# Design review: an antibody Fv against a bacterial TRASH domain-containing protein

The target is a TRASH domain-containing protein from bacteria.

Target sequence: MITDPVCGKRINRGKAHAVVEHEGVAYSLCCPLCQAEFERNPRTYAKPALGEKARKKPDRHPYRGQ

Starting Fv, numbered sequentially along each chain: VH: QVQLVQSGAEVKKPGASVKVSCKASGYTFTRSVIHWVRQAPGQGLEWMGEIAVRFGLTNYNEKFKSRVTMTRDTSTSTVYMELSSLRSEDTAVYYCARTEVDTPDVLWGQGTTVTVSS VL: DIQMTQSPSSLSASVGDRVTITCRASQGIRDDLAWYQQKPGKAPKLLIYSASSLATGVPSRFSGSGSGTDFTFTISSLQPEDIATYYCQQDYDDPLTFGQGTKLEIK

Co-folded model of the target and the binder:
Amino acid sequence: MITDPVCGKRINRGKAHAVVEHEGVAYSLCCPLCQAEFERNPRTYAKPALGEKARKKPDRHPYRGQ
Amino acid sequence: QVQLVQSGAEVKKPGASVKVSCKASGYTFTRSVIHWVRQAPGQGLEWMGEIAVRFGLTNYNEKFKSRVTMTRDTSTSTVYMELSSLRSEDTAVYYCARTEVDTPDVLWGQGTTVTVSS
Amino acid sequence: DIQMTQSPSSLSASVGDRVTITCRASQGIRDDLAWYQQKPGKAPKLLIYSASSLATGVPSRFSGSGSGTDFTFTISSLQPEDIATYYCQQDYDDPLTFGQGTKLEIK
């Protein structure tokens, strides 16, 4: 289960209404109302402990010079 | 000081309904989830469902889904759990419990005894 | 539904003893496990959340460990006030479910 940062409802993974990324963290929202509220005020609700780190895409070895 | 205060004991006949209230302190109520957990005499704990207070969103244990309704009144900081079509096996202590976004703590009400007897 | 099976169902121990209670989930639940204490006539009290994290104000003699399906709750040195029934509870998937309980008595 993961917690909706707006209303506190616990959500089964894969059953969230929406997943919204903020500053590298993915947040699960249980309904359109919570999604809208999060997107309006992300800093009010975005606490990294409530989300999951966004999965980084694998680096493309042939195209990635450092 | 935050407390959950539940309504008093109820005695009901089979087929009736019961509505238990759970009153929370103040304005911290809106970012809370209120859970309902019951305990039959001499038995363990059974989760009945929850209500996320902000928008009144509910999640019921399928076992109770056809008979349970959870509602809230944000103006009085109160949550209600109504269980219909009561049976003798619904005799239990009914607890409300609060979880909230900002703390791992869980706050419990004192419990409400519901007795269903012929 | 995820079934939570506690062992033992009851036990008796002396003050100062180390007490261990186990909880097994019917499927993997990661670390989404809590331990509750319930004294007679009282509401449950959260002791451990996320399998191993101590809740606010809970004495350090209480601890939890495990992940996946097998979890352990330990009282390092039993005190008289620890007479209670102990429950594990998963919050990995709906419905939330509790173990059957372990009744702890002091002798």

All structures and binding effects described here are computed, not measured.

## 1. Heavy-chain A52I, R54M and V106L

Bearing heavy-chain A52I, R54M and V106L, the binder is predicted to bind the target more strongly than the starting design. In CDR-H2, Ile52 lies against target Cys7, as the smaller alanine does. Replacing Arg54 gives up packing with target Cys7 and Glu37, a salt bridge to Glu37 and a hydrogen bond to Tyr45, while Met54 settles against target Val6 and Tyr45. Position 106 in CDR-H3 makes no lasting contact either way.

Nearby, heavy-chain Ser32 gains a backbone hydrogen bond with target Cys7, and heavy-chain Arg31 now rests on target Tyr45. A better nonpolar fit may outweigh the lost salt bridge, though the mutations' separate effects are unknown. All three are carried forward, and this design becomes the parent.

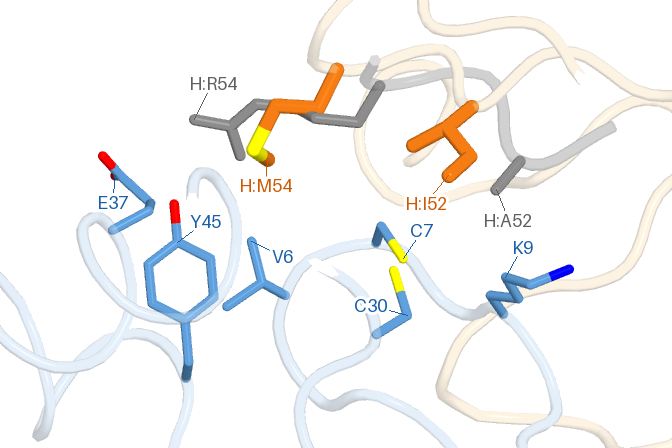
Heavy-chain R54M and A52I, with old side chains in gray, new ones in orange, and target residues including Val6, Cys7, Glu37 and Tyr45 in blue. The close-ups each come from a single predicted structure, whose polar contacts are dashed; the discussion ignores those that don't recur across predictions.

## 2. Heavy-chain E50Q and L57I

Heavy-chain E50Q with L57I weakens predicted binding. Both sit in CDR-H2, where Glu50 forms a salt bridge with target Lys9. Glutamine has a similar shape and still hydrogen-bonds to the lysine, but lacks the complementary charge. Leu57 and Ile57 both touch target Leu33, so the lost charge is the likelier cause, although it is not tested alone. The parent is kept.

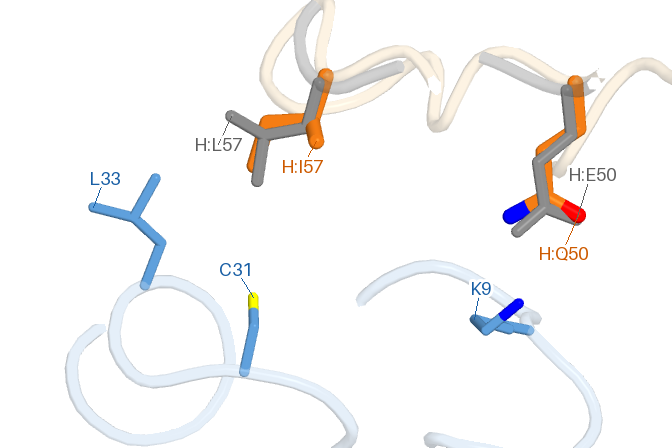
Heavy-chain L57I and E50Q with target Lys9, Cys31 and Leu33.

## 3. Heavy-chain R31I, V33Y and P104Y

Heavy-chain R31I, V33Y and P104Y, when placed in the parent, shift computed binding sharply for the worse. In the parent's CDR-H1, Arg31 hydrogen-bonds to the backbone of target Pro5 and leans on Tyr45, while the same loop's Val33 meets target Lys9. Pro104 in CDR-H3 only grazes target Arg10.

The variant cannot be placed reliably on the target, so its contacts are unknown. Losing the arginine and crowding the interface with tyrosines are both plausible causes. None of the mutations is kept.

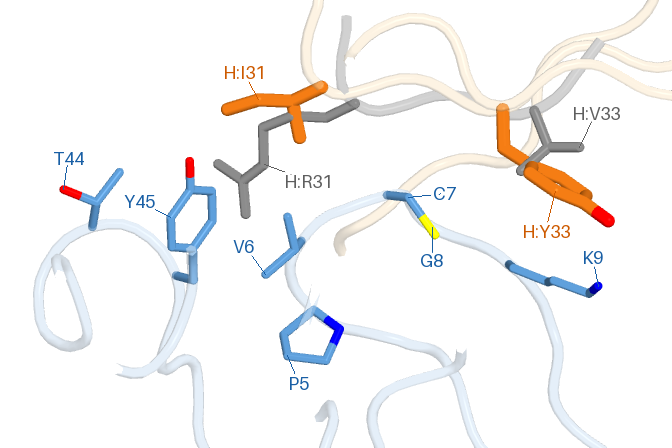
Heavy-chain R31I and V33Y with target Pro5 through Lys9, Thr44 and Tyr45.

## 4. Heavy-chain I52Y with light-chain D32E and D91W

The binder with heavy-chain I52Y and light-chain D32E and D91W is predicted to underperform the parent by a wide margin. In the parent, heavy-chain Ile52 sits against target Cys7, light-chain Asp32 (CDR-L1) against target Met1, and light-chain Asp91 (CDR-L3) just within reach of target Met1 and Arg10. Every replacement is larger, which suggests crowding, but no trustworthy complex emerges to confirm it. The parent stands.

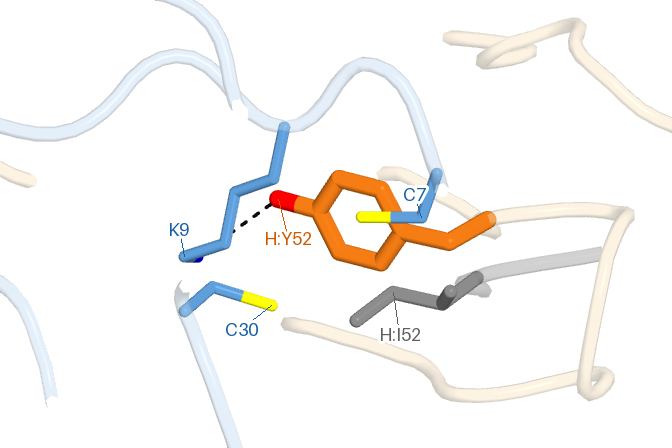
Heavy-chain I52Y with target Cys7, Lys9 and Cys30.

## 5. Heavy-chain V33T

Against the target, the heavy-chain V33T variant is expected to perform on par with the parent. Threonine keeps valine's branched shape and its contact with target Lys9, and adds hydrogen bonding to the backbone of target Cys7. The new bonding may only repay the cost of taking a hydroxyl out of water. The mutation is not adopted here.

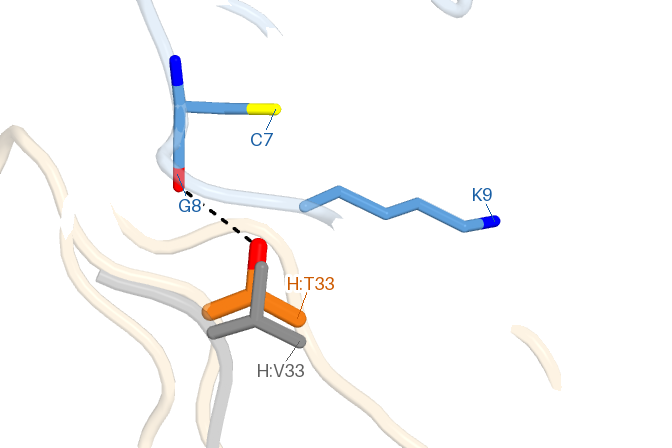
Heavy-chain V33T with target Cys7, Gly8 and Lys9.

## 6. Heavy-chain V33T and V101A with light-chain R30Y

With heavy-chain V33T and V101A and light-chain R30Y, the modelled grip on the target is about as tight as before. Heavy-chain Thr33 repeats its bonding to target Cys7. In CDR-H3, Val101 contacts target Leu50, whereas Ala101 contacts target Pro5. Light-chain Arg30 in CDR-L1 brushes target Asn12, and tyrosine there finds no stable partner.

Heavy-chain Arg31 also moves its hydrogen bond from the backbone of target Pro5 to that of Thr44. The design seems mostly to trade one contact for another, and the parent is unchanged.

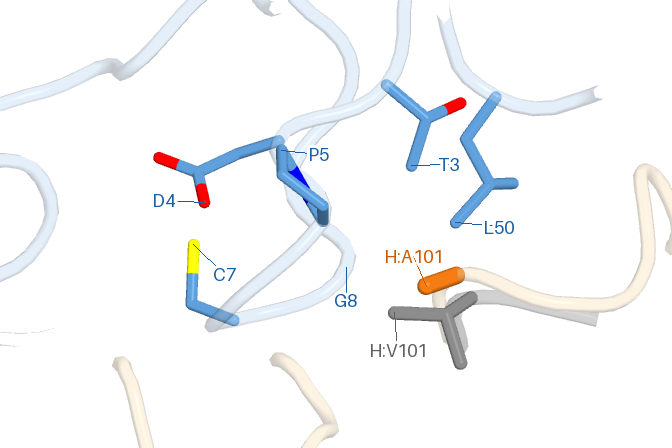
Heavy-chain V101A with target residues including Thr3, Pro5 and Leu50.

## 7. Heavy-chain R31L

Bearing heavy-chain R31L, the binder is predicted to bind less strongly. Leucine's side chain cannot donate the hydrogen bond that arginine makes to the backbone of target Pro5, and it has less reach toward target Tyr45. The variant's position on the target is uncertain, so this explanation rests on the parent's contacts. The single mutation does show that arginine is preferred, and Arg31 stays.

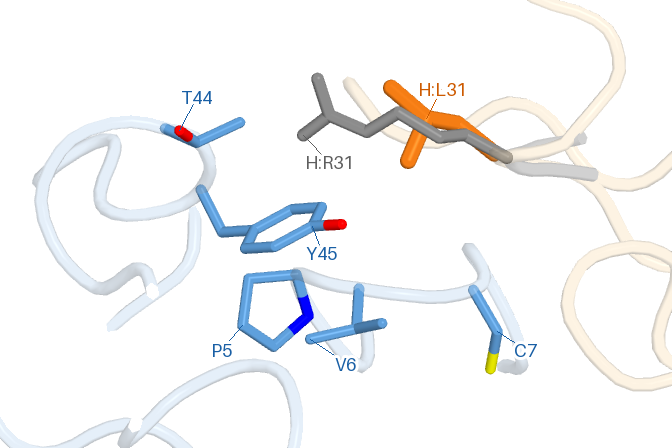
Heavy-chain R31L with target Pro5, Val6, Cys7, Thr44 and Tyr45.

## 8. Heavy-chain S32T

Heavy-chain S32T has essentially no effect on predicted binding. Either residue at this CDR-H1 position hydrogen-bonds to target Cys7, backbone to backbone. That bond does not involve the side chain, which probably explains why an extra methyl group matters so little. The parent retains serine.

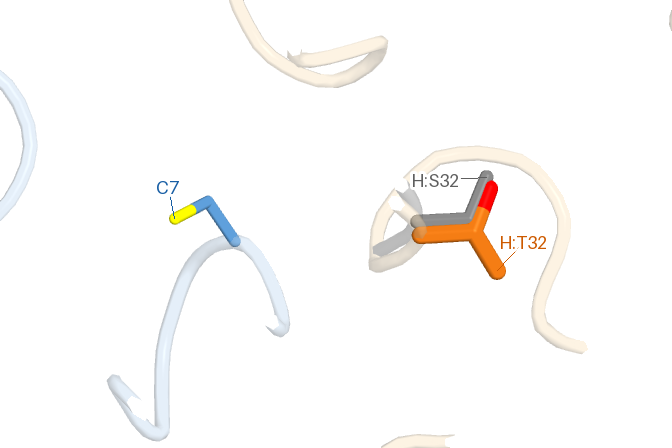
Heavy-chain S32T with target Cys7.

## 9. Heavy-chain E100G with light-chain R30E

Placed in the parent, heavy-chain E100G and light-chain R30E shift computed binding favorably. Light-chain Glu30 hydrogen-bonds to target Asn12, which arginine only brushes. The charge reversal may also help, since in the starting design that arginine lies near the similarly charged target Arg13.

In CDR-H3, Glu100 grazes target Gly8, and Gly100 grazes target Thr3 and Gly8, so glycine may help by removing a charge with no partner. Elsewhere, light-chain Asp91 closes on target Met1, while heavy-chain Asp102 loses its salt bridge to target Lys47. Neither mutation can be credited alone, and both enter the new parent.

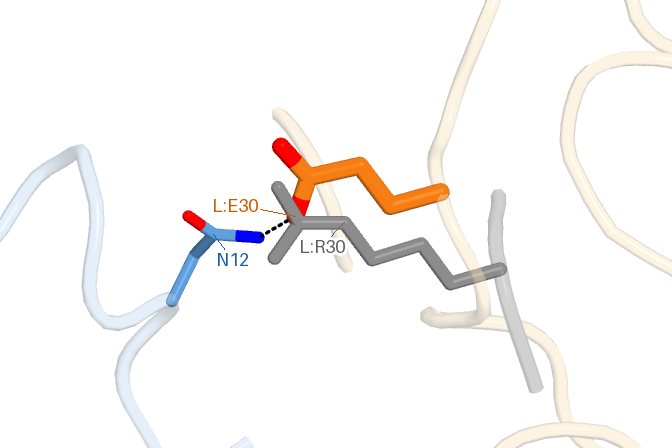
Light-chain R30E with target Asn12.

## 10. Light-chain D91E

The binder with light-chain D91E is predicted to outbind the parent. Glu91 preserves the contact with target Met1 and adds a salt bridge to target Arg10, and neighboring light-chain Tyr92 comes to rest on target Lys15. The charge is unchanged, so the likely advantage is reach: an extra methylene brings the carboxylate to the arginine. This design becomes the parent.

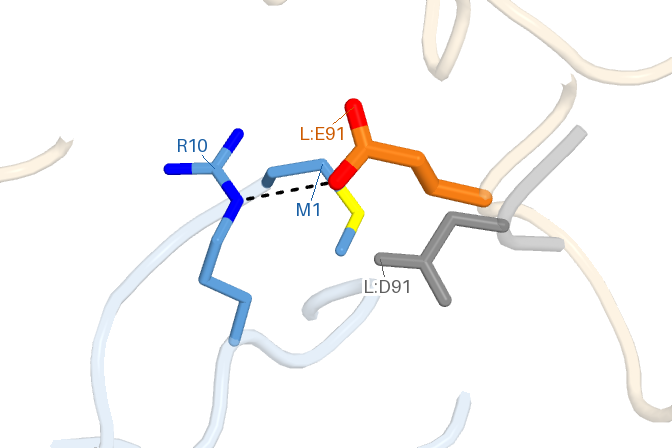
Light-chain D91E with target Met1 and Arg10.

## 11. Heavy-chain S32G

Against the target, the heavy-chain S32G variant is expected to perform worse than the parent. The backbone bond to target Cys7 survives, but its surroundings shift. Heavy-chain Thr99 loses its hydrogen bond to the backbone of target Gly8, heavy-chain Val101 exchanges target Pro5 for Gly8, and heavy-chain Arg31 gains a bond to the backbone of target Val6. In this parent, serine may help hold the neighboring loops in place. The mutation is set aside.

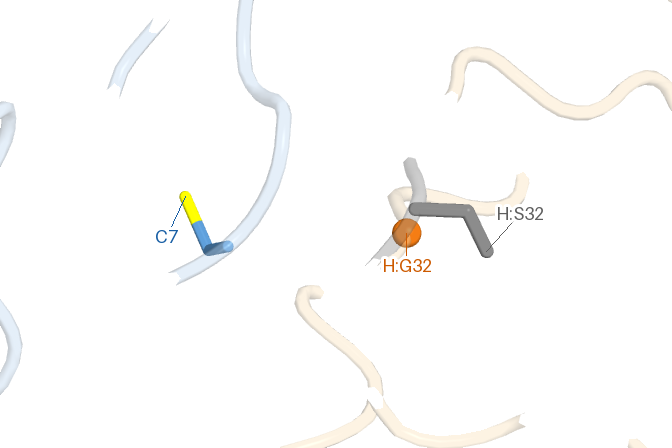
Heavy-chain S32G with target Cys7.

## 12. Heavy-chain M54I, G100E and V101A with light-chain E30Y

With heavy-chain M54I, G100E and V101A and light-chain E30Y, the modelled grip is far looser than before. Heavy-chain residue 54 moves from target Val6 to Cys7. Heavy-chain Val101 sits against target Pro5 and Leu50, whereas alanine only skims target Thr3 and Leu50. Neither heavy-chain Glu100 nor light-chain Tyr30 holds a contact, and the hydrogen bonds from light-chain Glu30 to target Asn12 and from heavy-chain Thr99 to target Gly8 disappear.

Removing both residues introduced in design 9 probably contributes, though the four effects cannot be separated. The parent is kept.

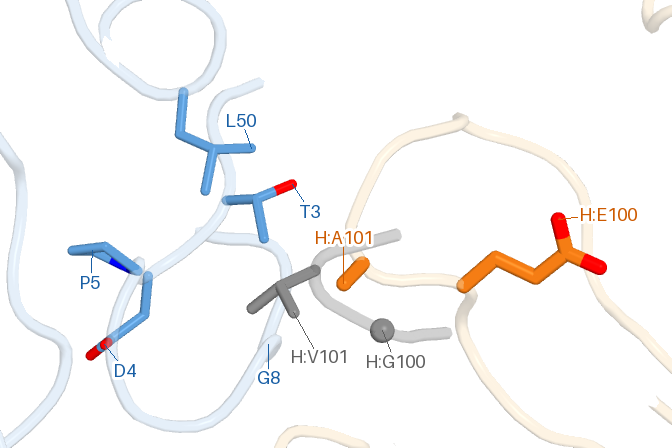
Heavy-chain V101A and G100E with target Thr3, Asp4, Pro5, Gly8 and Leu50.

## 13. Heavy-chain S32G, V33T and V101A with light-chain A55I

Bearing heavy-chain S32G, V33T and V101A and light-chain A55I, the binder is predicted to bind more strongly. Backbone bonding to target Cys7 passes from heavy-chain residue 32 to Thr33, which also maintains the contact with target Lys9. Heavy-chain Ala101 keeps target Pro5 but releases Leu50. Light-chain position 55 in CDR-L2 has no persistent contact before or after.

Heavy-chain Glu50 and Ile52 now press on target Lys9, and heavy-chain Met54 shifts from target Val6 to Glu37. Heavy-chain Arg31 loses its bond to target Pro5, and heavy-chain Leu57 leaves target Leu33.

On their own, S32G is unfavorable and V33T is neutral in an earlier parent, so the mutations may cooperate, perhaps with glycine letting threonine seat better. An indirect role for A55I remains possible. All four enter the new parent.

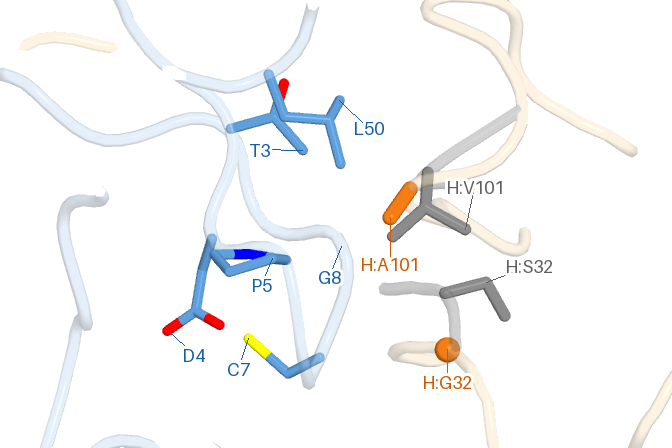
Heavy-chain V101A and S32G with target residues including Pro5, Cys7, Gly8 and Leu50.

## 14. Heavy-chain R31D and L106Y with light-chain D93P

Combining heavy-chain R31D and L106Y with light-chain D93P weakens predicted binding. Heavy-chain Asp31 loses arginine's contact with target Tyr45. Target Lys15 loses both its salt bridge to light-chain Asp93 and its hydrogen bond to the backbone of light-chain Tyr92. Heavy-chain Tyr106 does engage target Arg10 more fully, and new contacts form with target Gly8 and Met1, but these apparently do not compensate. The parent stands.

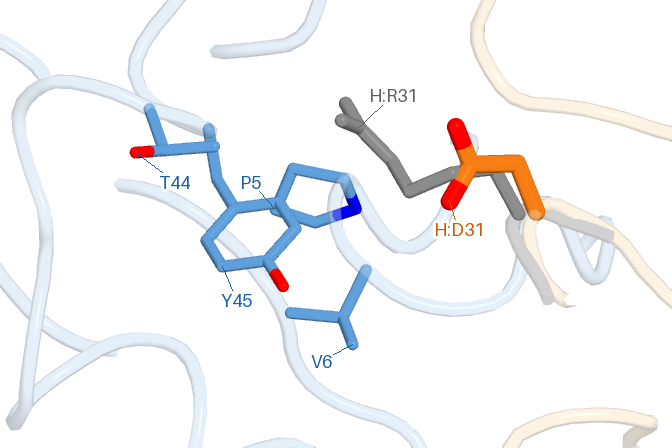
Heavy-chain R31D with target Pro5, Val6, Thr44 and Tyr45.

## 15. Heavy-chain G32D and G100E with light-chain E30Y

Heavy-chain G32D and G100E and light-chain E30Y, when placed in the parent, shift computed binding very unfavorably. Like the glycines they replace, both acids make only glancing contact, around target Thr3, Cys7 and Gly8, so they may carry uncompensated charge into the interface. Light-chain Tyr30 lies against target Arg13 but forfeits the hydrogen bond to Asn12. Light-chain Asp32 and Tyr49 also lose their packing with target Met1 and Arg10, respectively.

G100E and E30Y again accompany a large loss, as in design 12, although neither is isolated. Nothing is carried forward.

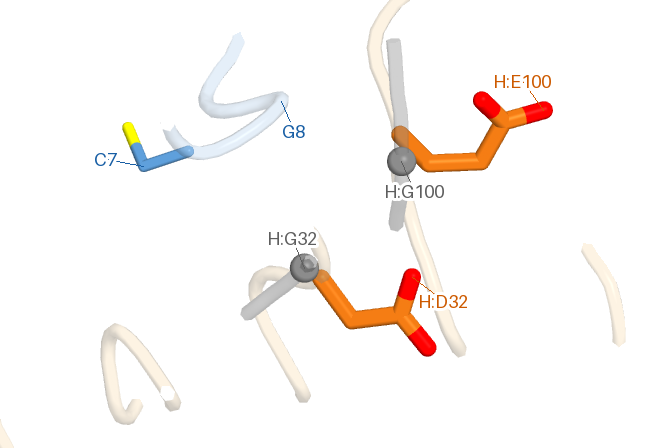
Heavy-chain G100E and G32D with target Cys7 and Gly8.

## 16. Heavy-chain A101H and P104E

The binder with heavy-chain A101H and P104E is predicted to underperform the parent. In CDR-H3, Ala101 fits against target Pro5, whereas histidine brushes target Thr3, Pro5, Gly8, Lys47 and Leu50 without settling on any. Heavy-chain Glu104 keeps proline's backbone hydrogen bond to target Arg10 but adds no salt bridge, and light-chain Tyr49 loses its contact with that arginine. Either histidine's bulk or the loss of proline's rigidity could be responsible. The parent is kept.

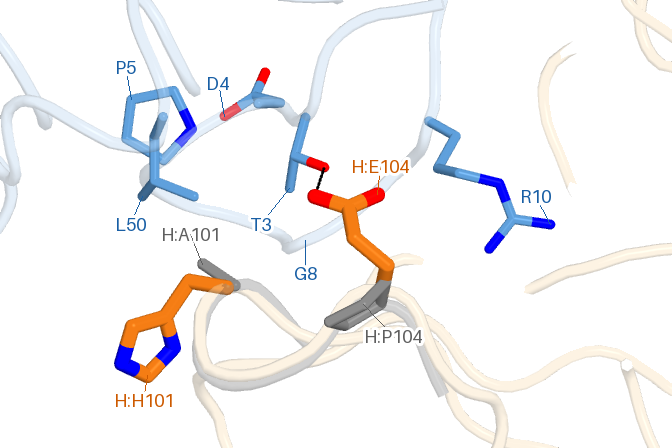
Heavy-chain A101H and P104E with target residues including Pro5, Gly8, Arg10 and Leu50.

## 17. Heavy-chain F55L

Against the target, the heavy-chain F55L variant is expected to perform far worse than the parent. Phe55 in CDR-H2 covers target Leu33 and Cys34, and with leucine the Fv has no dependable placement. Because leucine is also hydrophobic, this helical patch seems to need the size or flat face of the ring. Phe55 stays.

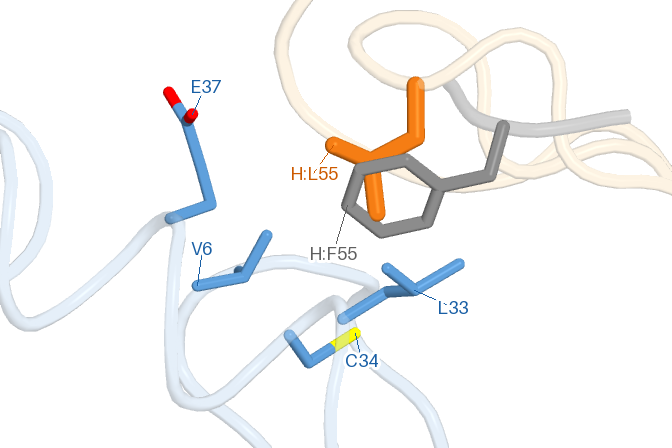
Heavy-chain F55L with target Val6, Leu33, Cys34 and Glu37.

## The resulting binder

Design 13 is the best overall, with a confidently modelled interface and predicted binding far better than the start. It carries heavy-chain S32G, V33T, A52I, R54M, E100G, V101A and V106L, and light-chain R30E, A55I and D91E.

Final sequence: VH: QVQLVQSGAEVKKPGASVKVSCKASGYTFTRGTIHWVRQAPGQGLEWMGEIIVMFGLTNYNEKFKSRVTMTRDTSTSTVYMELSSLRSEDTAVYYCARTGADTPDLLWGQGTTVTVSS VL: DIQMTQSPSSLSASVGDRVTITCRASQGIEDDLAWYQQKPGKAPKLLIYSASSLITGVPSRFSGSGSGTDFTFTISSLQPEDIATYYCQQEYDDPLTFGQGTKLEIK

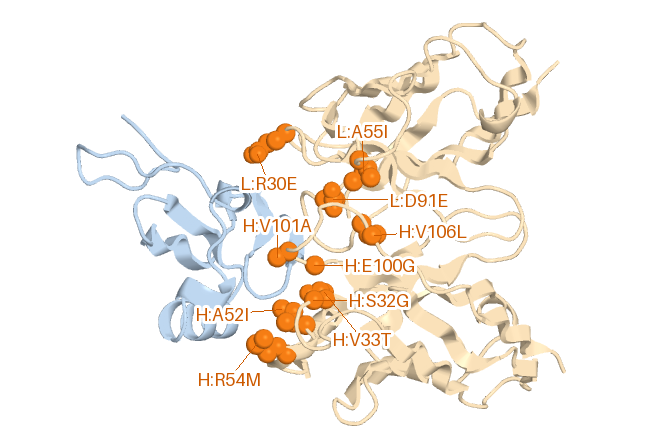
The final complex, with the target in pale blue, the binder in pale orange and the side chains that differ from the start as orange spheres.

## What this target wants from a binder

On the heavy chain, the predictions favor an aromatic Phe55 against target Leu33 and Cys34, and a long Arg31 against target Tyr45. Single mutations support both. Grouped mutations point to an acidic Glu50 for target Lys9, and to nonpolar heavy-chain Ile52 and Met54. They also favor compact heavy-chain residues along target Pro5 through Lys9: Gly100, and the combination of Gly32, Thr33 and Ala101, with threonine bonding to the backbone of target Cys7.

On the light chain, the predictions favor acids facing the target's basic and polar residues. The clearest case is Glu91, which is long enough to pair with target Arg10. Light-chain Glu30 and Asp32 bond to target Asn12, while light-chain Tyr92 and Asp93 hold target Lys15.

The predictions argue against leucine at heavy-chain 31 or 55, and against introducing heavy-chain Gly32 alone. With less certainty, because the evidence comes from combinations, they disfavor neutralizing heavy-chain Glu50, acids at heavy-chain 32 or 100, replacing light-chain Glu30 or Asp93, and bulky rings at heavy-chain 33, 52 or 101 or light-chain 91.